The target is an SRPBCC family protein from Bacteroidota.

Target sequence: MSPSKVLRKSFTYTQINTGAIEEVFPLLCPVREHDWLDGWQHTMLYSQSGLIEQDCVFATPYDGHRTALWQVTLYDRLNHLIEFVRMVPATEVVKISIRLRALEARTTETTITYQFTILDADQRENLQEKLAQDFYQAMSWWEKAINHYLQHGTKLLRSKAGSE

Starting binder sequence: GPEEIERRVMALVERAREAHAAGGDSEEVYSSVVREILKVFSKFKANKSAVERVVESLKKLKAEDPGNFLLERLLYTMEILALPRSN

Folding the sequences together gives this model.
């Protein structure tokens, strides 16, 4: 069998979050994501603290049949930097880099970059456009969800918001 | 006052629209104009009324340029900045 075509592409999204940096940063944890991201599911596979930490490993559902495996490859609380690697064998590896910057006392700039390495690119149509579209839709939703939580202390539900 | 703040902000928005239309990187244009807007708000001690005026102006501009992703993001950002803040 011939090797599958590989695509490497990166996308960046900048969120503006309505909270102090020390309020926003802890929310970027797979355990804390249950507080603000509707439909989030994870299984912590290794963590000494039970929370996000350097080199912890967790799993998430990928498509109802497959599991994505994640490792936190950088967790820097002092500089507000997080890096994850998410892997689905034979399908994709995604490096996710997150950097926070305080713009004002209660306004945080959160910069998120996904570096996709798609391992089966020859089996997909319009891959670059679809990746970009899906990325920006997901990031836009996450921004709304975090900001809703910062404002109200509750989870923004997709079913109440409809398809928009 | 709020009118002057709105004028300055909307001038920044127009420059950003021009830069984006000229092929500027979408993320860089967005993040840069947001930082500039926040500097205006800080320098002139913008109150809620000033931010709400910007929101209304962005709604009008978006209606004239539907589907403009930069305007959609800027409107959302200004709307969340107009909301009351806890702590």
């Amino acid at each position: 069998m011939s090797p599958s075509k590989v695509l490497r592409k990166s996308f960046t999204y900048t969120q503006i979050n309505t909270g102090a940096i020390e309020e926003v940063f802890p929310l970027l944890c797979p355990v804390r994501e249950h507080d603000w991201l509707d439909g989030w599911q994870h299984t912590m596979l290794y963590s000494q603290s039970g929370l996000i930490e350097q080199d912890c490993v967790f799993a998430t559902p990928y498509d109802g049949h497959r599991t994505a495996l994640w490792q936190v490859t950088l967790y820097d609380r002092l500089n507000h930097l997080i890096e994850f690697v998410r892997m689905v064998p034979a399908t994709e590896v995604v490096k996710i880099s997150i950097r926070l910057r305080a713009l004002e006392a209660r306004t945080t700039e959160t910069t998120i970059t996904y570096q996709f390495t798609i391992l089966d690119a020859d089996q997909r149509e319009n891959l670059q456009e679809k990746l970009a579209q899906d990325f920006y839709q997901a990031m836009s939703w996450w921004e709304k969800a975090i900001n809703h939580y910062l404002q109200h202390g509750t989870k923004l539900l997709r079913s109440k918001a409809g398809s928009e | 006052g709020p009118e002057e703040i709105e004028r300055r902000v909307m001038a920044l928005v127009e420059r950003a629209r021009e830069a984006h239309a000229a092929g500027g990187d979408s993320e860089e244009v967005y993040s840069s104009v947001v930082r500039e807007i926040l500097k205006v708000f800080s320098k002139f001690k913008a109150n809620k009324s000033a931010v709400e005026r910007v929101v209304e102006s962005l709604k009008k501009l978006k209606a004239e340029d539907p589907g403009n992703f930069l305007l959609e993001r800027l409107l959302y950002t200004m709307e969340i900045l107009a909301l009351p803040r806890s702590n």

All structures and binding effects described here are computed predictions, not experimental findings.

Tyrosine in place of the binder's Phe69 produces tighter predicted binding. Phenylalanine at this site in helix 4 only grazes the target's Tyr136, while tyrosine lightly contacts both Tyr136 and Tyr13. Elsewhere, binder Arg73 gains a hydrogen bond to target Tyr13, and binder Glu27 loses one to target Thr14. The added hydroxyl may help organize the surroundings of Tyr13, although such light contacts explain little. This variant becomes the current lead.

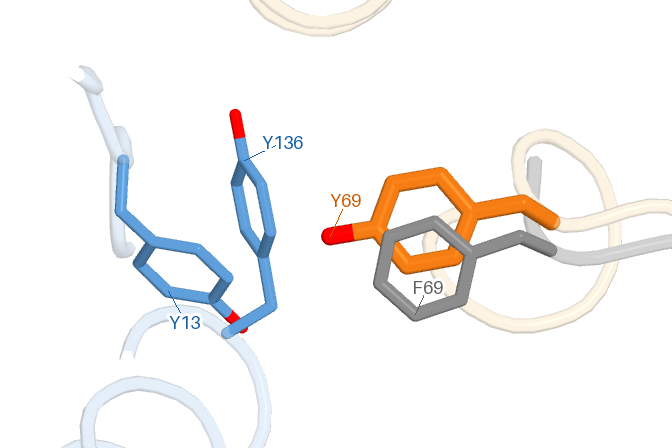
Tyrosine in place of binder Phe69 beside target Tyr13 and Tyr136, with the old side chain gray, the new one orange and the target's residues blue. Here and below, any dashes link polar atoms that lie close in one sampled model; some don't hold up in repeat predictions, and the text doesn't count them.

With glutamine in place of the binder's Tyr76, the variant is predicted to underperform the current lead by a wide margin. The tyrosine, also in helix 4, lies against the target's Glu143 and Lys144 and hydrogen-bonds to Asn147. Glutamine does neither and merely brushes target Tyr13 and Ser140. An aromatic ring can cover the hydrocarbon stems of charged residues while presenting a hydroxyl to a polar partner, and losing both functions probably accounts for the drop. Tyr76 stays.

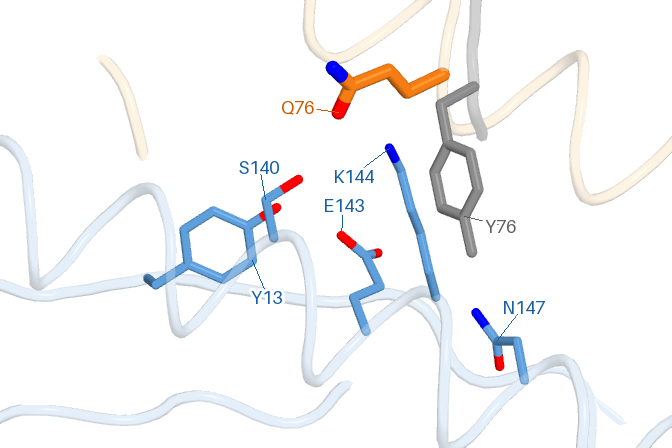
Glutamine in place of binder Tyr76, with target Tyr13, Ser140, Glu143, Lys144 and Asn147.

When the binder carries glutamine in place of Leu81, the modelled complex appears less stable than that of the current lead. This helix 4 leucine makes only marginal contact with target Thr107. Glutamine adds equally faint contacts with target Ile16 and Thr18, but no hydrogen bond. One possible cost is a polar amide sitting without a partner where a nonpolar group used to be. Leucine is retained.

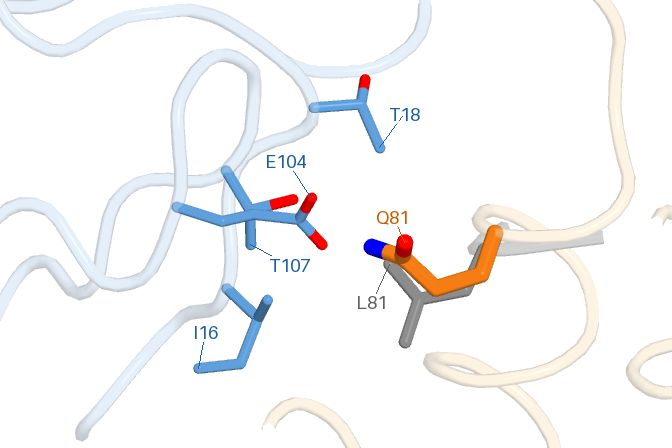
Glutamine in place of binder Leu81, with target Ile16, Thr18, Glu104 and Thr107.

Consider next asparagine in place of the binder's Arg35, together with tyrosine in place of its Arg85. The pair greatly hurts predicted binding. From helix 2, Arg35 rests against target Leu103 and forms a salt bridge with Glu109, despite the nearby positive charge of Arg101. The short, neutral asparagine scarcely reaches them. Binder Arg85, in a loop, hydrogen-bonds to target Thr107 and the backbone of Arg106, whereas tyrosine finds no lasting partner. Either loss could be responsible, and both arginines remain.

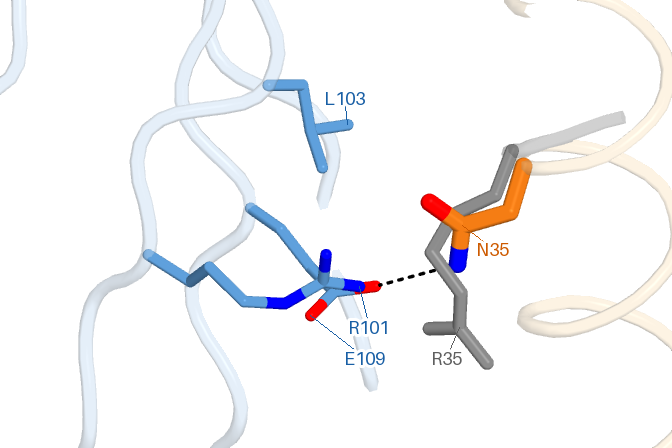
Asparagine in place of binder Arg35, with target Arg101, Leu103 and Glu109.

Glutamine in place of the binder's Glu27 leaves predicted binding essentially unaltered. Both side chains extend from helix 2 to lie against the target's Thr12 and Tyr13, and both hydrogen-bond to the backbone of Thr14. Binder Arg73 also picks up a salt bridge with target Glu143, with no net benefit. Since the two residues are alike in size, shape and hydrogen bonding seem to matter more here than negative charge. The current lead keeps its glutamate.

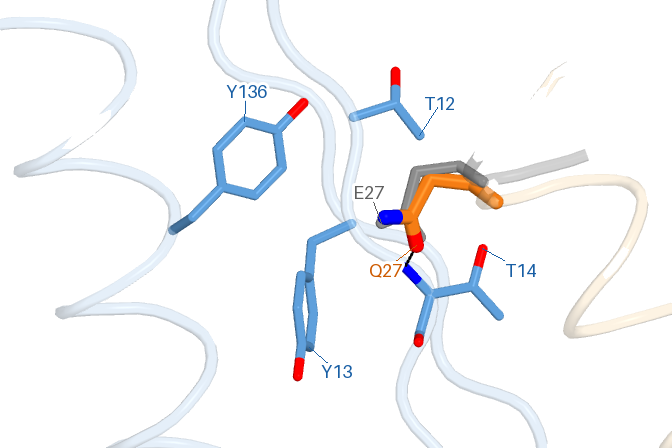
Glutamine in place of binder Glu27, with target Thr12, Tyr13, Thr14 and Tyr136.

A binder with lysine in place of Arg73 is predicted to outperform the current lead. Lysine gives up arginine's hydrogen bond to target Tyr13, but still lies against that residue and bonds to the backbone of Thr14. In helix 2, binder Glu27 regains its hydrogen bond to target Thr14, Tyr30 settles against the same threonine, and Ser31 bonds to target Arg101. Binder Leu83, meanwhile, loses its packing with target Gln151. The slimmer lysine may leave its neighbors more room around the target strand. This variant is the new lead.

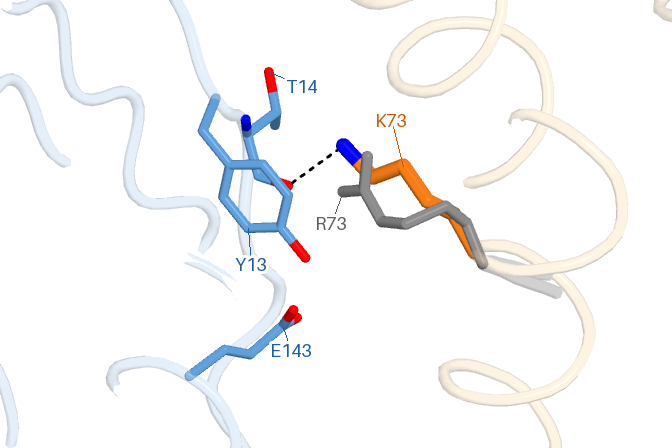
Lysine in place of binder Arg73, with target Tyr13, Thr14 and Glu143.

With tryptophan in place of Tyr76 and phenylalanine in place of Ile80, the binder forms a complex that appears far less stable in the model. Tryptophan meets target Ser140 and Lys144 and hydrogen-bonds to Glu143, but lacks tyrosine's bond to Asn147. Isoleucine rests against target Thr18, whereas phenylalanine lies along Glu143, Lys144 and Asn147. A backbone hydrogen bond to target Gln151 appears at binder position 80 and disappears at Pro84. Two enlarged side chains a helical turn apart may crowd this surface, though their effects cannot be separated. Neither is kept.

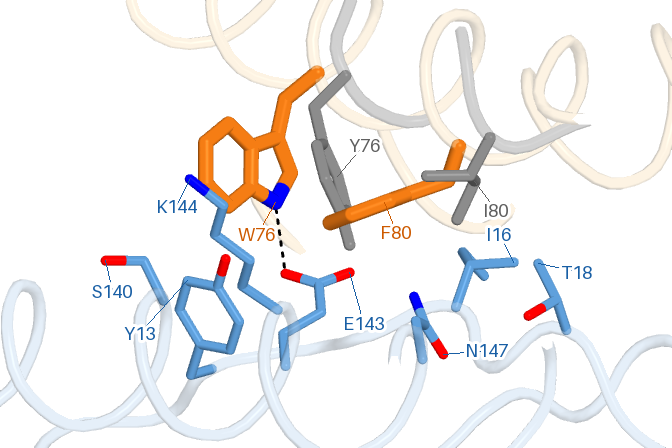
Tryptophan and phenylalanine in place of binder Tyr76 and Ile80, with target Tyr13, Ile16, Thr18, Ser140, Glu143, Lys144 and Asn147.

Now take glutamine in place of the binder's Glu52. It makes no appreciable difference to predicted binding. Neither residue at this helix 3 position keeps up any contact with the target, so removing the charge would be expected to matter little. The current lead is unchanged.

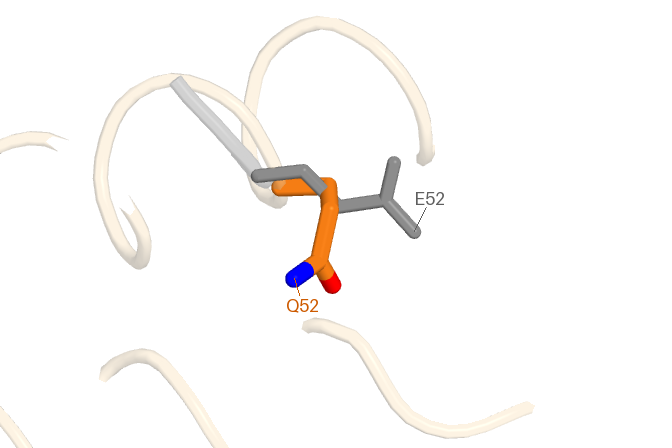
Glutamine in place of binder Glu52, with no target residue near enough to be drawn.

Tyrosine in place of the binder's Ser31, combined with histidine in place of its Leu83, produces much weaker predicted binding. Serine hydrogen-bonds to the target's Arg101 and Glu109. Tyrosine presses against both but bonds only to Arg101. In the binder's loop, histidine skims target Gln151 much as leucine does. Farther away, binder Glu27 and Pro84 lose hydrogen bonds to target Thr14 and Gln151, respectively. A ring in a space suited to serine could unsettle the interface, but histidine may share the blame. Both replacements are discarded.

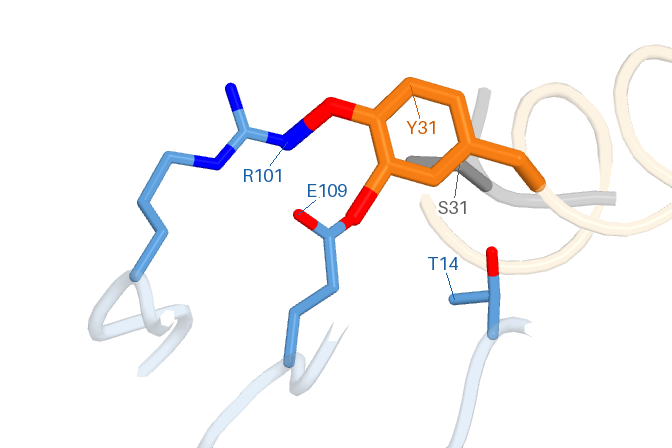
Tyrosine in place of binder Ser31, with target Thr14, Arg101 and Glu109.

The variant with aspartate in place of binder Glu27 and glutamine in place of binder Leu38 is predicted to fall far short of the current lead. Aspartate preserves glutamate's contacts with target Thr12, Tyr13 and Thr14. Glutamine, however, lacks leucine's close fit against target Leu103 and Glu104. Binder Arg35 also slips off Leu103, and binder Ser31 trades its bonds to target Arg101 and Glu109 for one to Thr14. Lost nonpolar packing is a plausible cause, but the shorter aspartate could also shift helix 2. Neither replacement is carried forward.

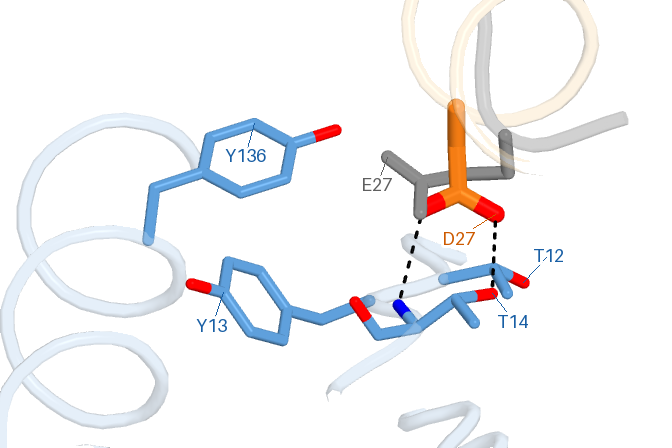
Aspartate in place of binder Glu27, with target Thr12, Tyr13, Thr14 and Tyr136.

Carrying lysine in place of binder Ser42, the modelled complex appears about as stable as that of the current lead. Both helix 2 residues have only glancing contact with target Glu104. Lysine could in principle pair with that glutamate, but no salt bridge forms: nearby opposite charges do not guarantee an interaction. Serine stays.

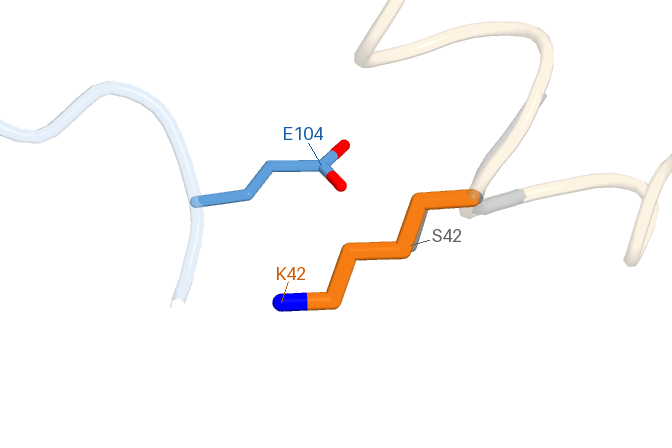
Lysine in place of binder Ser42, with target Glu104.

Turn to asparagine in place of the binder's Ser86. Predicted binding hardly changes. This loop serine grazes the target's Leu150 and Gln151, while asparagine has no persistent contact. Binder Leu83 moves against target Gln151, and binder Ser31 loses its bond to target Arg101. The serine's light contacts seem dispensable, but the replacement offers no advantage and is not adopted.

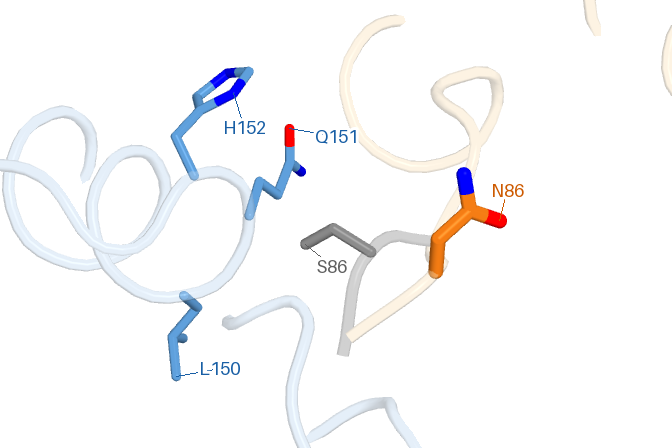
Asparagine in place of binder Ser86, with target Leu150, Gln151 and His152.

Leucine in place of the binder's Tyr30 produces weaker predicted binding. The tyrosine ring in helix 2 covers target Thr14 and Ile16, whereas leucine only just reaches Thr14. Binder Lys73 gains a hydrogen bond to target Tyr13 and a salt bridge with Glu143, but binder Pro84 loses its backbone bond to target Gln151. Hydrophobic character alone seems insufficient here, probably because spanning the patch takes a ring's breadth. Tyrosine remains in the current lead.

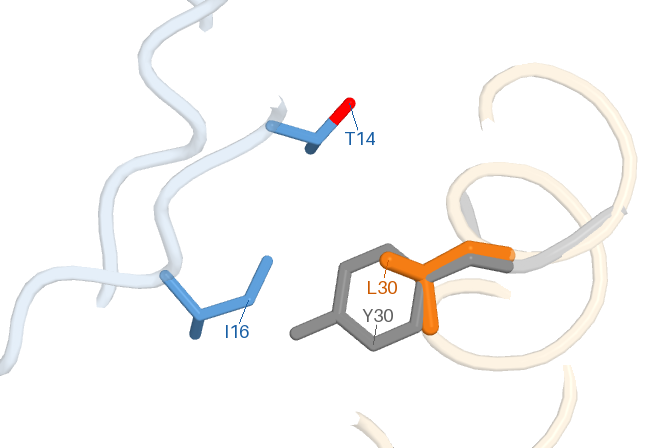
Leucine in place of binder Tyr30, with target Thr14 and Ile16.

With glutamate in place of Tyr76, the binder is predicted to perform far worse than the current lead. The ring's packing against target Glu143 and Lys144 disappears, as does the hydrogen bond to Asn147, and a negative charge now sits close to Glu143. Repulsion may contribute, but neutral glutamine also fares badly here, so losing tyrosine's particular fit is the likelier common cause. The replacement is dropped.

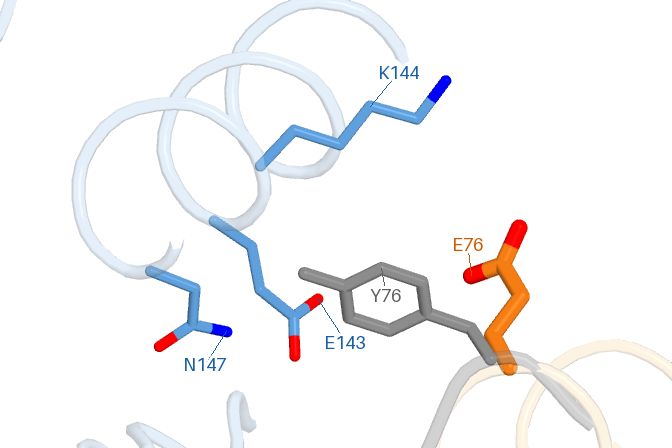
Glutamate in place of binder Tyr76, with target Glu143, Lys144 and Asn147.

With proline in place of binder Ser86, the computed complex appears roughly as stable as before. Where serine has only faint contacts, proline nestles against target Gln151 and makes a backbone hydrogen bond to Arg106. Binder Leu83 also closes on Gln151. These additions bring no clear gain, which, along with the asparagine result, suggests a tolerant position. The current lead stands.

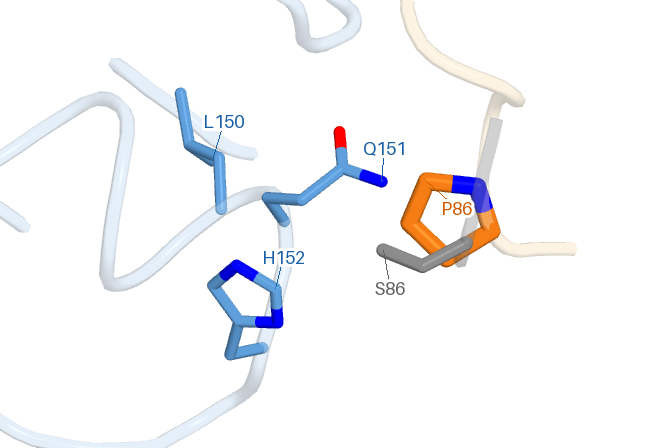
Proline in place of binder Ser86, with target Leu150, Gln151 and His152.

Consider phenylalanine in place of the binder's Tyr30, along with glutamine in place of its Ile80. Together they help predicted binding. Phenylalanine covers target Thr14 and Ile16 just as tyrosine does, so the hydroxyl appears unnecessary. Glutamine exchanges isoleucine's packing against target Thr18 for light contact with Thr18 and Asn147, and binder Tyr69 loosens from target Tyr136. The contacts do not explain the gain, and neither replacement can be credited alone. Both enter the current lead.

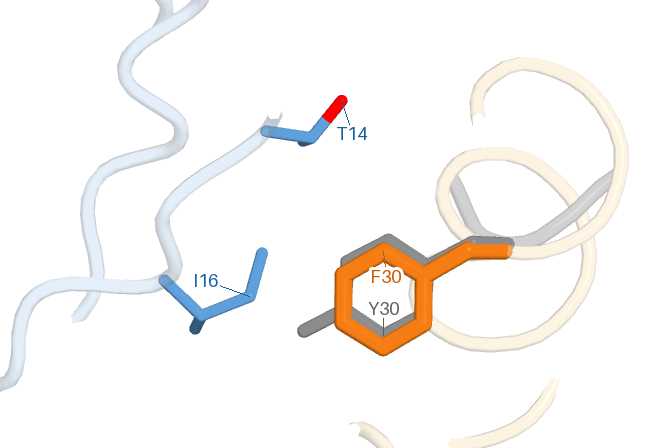
Phenylalanine in place of binder Tyr30, with target Thr14 and Ile16.

Glutamine in place of the binder's Tyr69 gives weaker predicted binding. Glutamine actually sits more closely against target Tyr136 than tyrosine does, although it lacks the faint contact with Tyr13. The contacts offer no clear reason, but tyrosine's advantage over both phenylalanine and glutamine suggests that ring and hydroxyl are useful in combination. Tyr69 is kept.

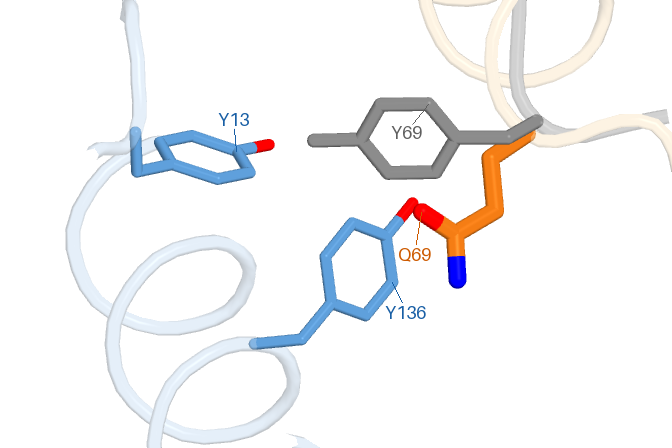
Glutamine in place of binder Tyr69, with target Tyr13 and Tyr136.

A binder with phenylalanine in place of Glu27 and methionine in place of Leu81 is predicted to underperform the current lead severely. Phenylalanine lies against target Tyr13 and Tyr136 but abandons Thr12, and its ring cannot make glutamate's hydrogen bonds to Thr14. Methionine, like leucine, makes only slight contacts. Binder Phe30 also loses its packing with target Thr14, and binder Lys73 with target Tyr13. Disruption along this strand is the likelier explanation, although methionine's part is not isolated. Neither replacement is retained.

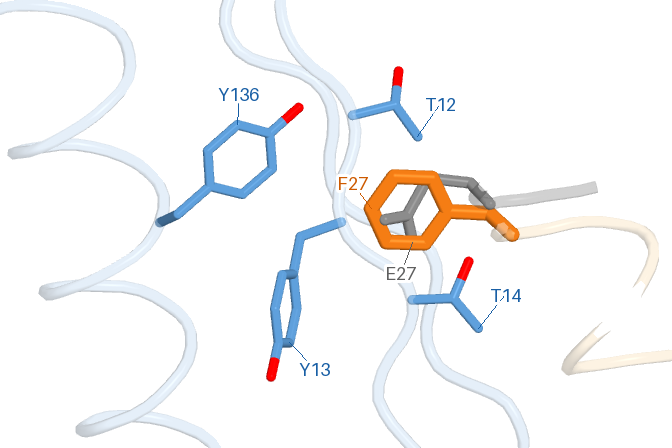
Phenylalanine in place of binder Glu27, with target Thr12, Tyr13, Thr14 and Tyr136.

The best design overall therefore carries phenylalanine in place of Tyr30, tyrosine in place of Phe69, lysine in place of Arg73 and glutamine in place of Ile80. Its predicted binding is far better than that of the starting binder, and its interface is modelled with confidence.

Final binder sequence: GPEEIERRVMALVERAREAHAAGGDSEEVFSSVVREILKVFSKFKANKSAVERVVESLKKLKAEDPGNYLLEKLLYTMEQLALPRSN

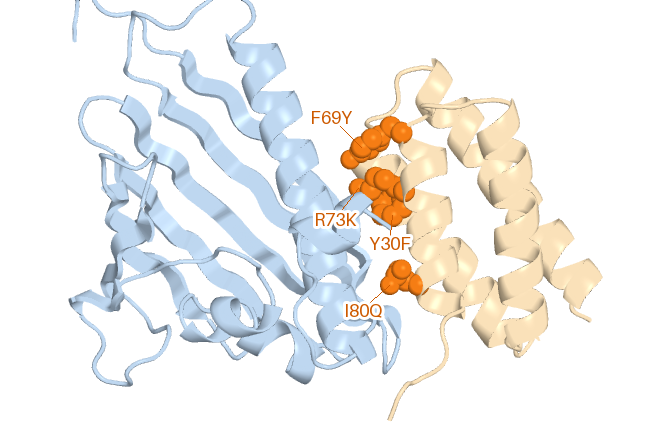
The whole final complex, with the target pale blue, the binder pale orange and the side chains that differ from the start shown as orange spheres.

Against this target, the predictions favor a binder that combines hydrogen bonds and nonpolar cover along the strand from Thr12 to Ile16. On the binder, this means glutamate or glutamine at position 27 and lysine at 73 to engage the backbone of target Thr14, an aromatic ring at 30, and Val34 and Thr77 against target Ile16. The target's Arg101, Leu103 and Glu109 appear well served by a small polar residue at binder position 31, arginine at 35 and leucine at 38, although the evidence comes from paired replacements. The target helix bearing Glu143, Lys144 and Asn147 favors tyrosine at binder position 76 over every alternative tried.

Around this core, the predictions prefer tyrosine at binder position 69 and leucine at 81, accommodate glutamine at 80, and are indifferent to the replacements tried at 42, 52 and 86. They argue against giving up the rings at 30, 69 and 76, and more tentatively against bulky aromatics at 27, 31 and 80 or the loss of both Arg35 and Arg85. Extra contacts are expected to offer little when they come at the expense of an existing close fit.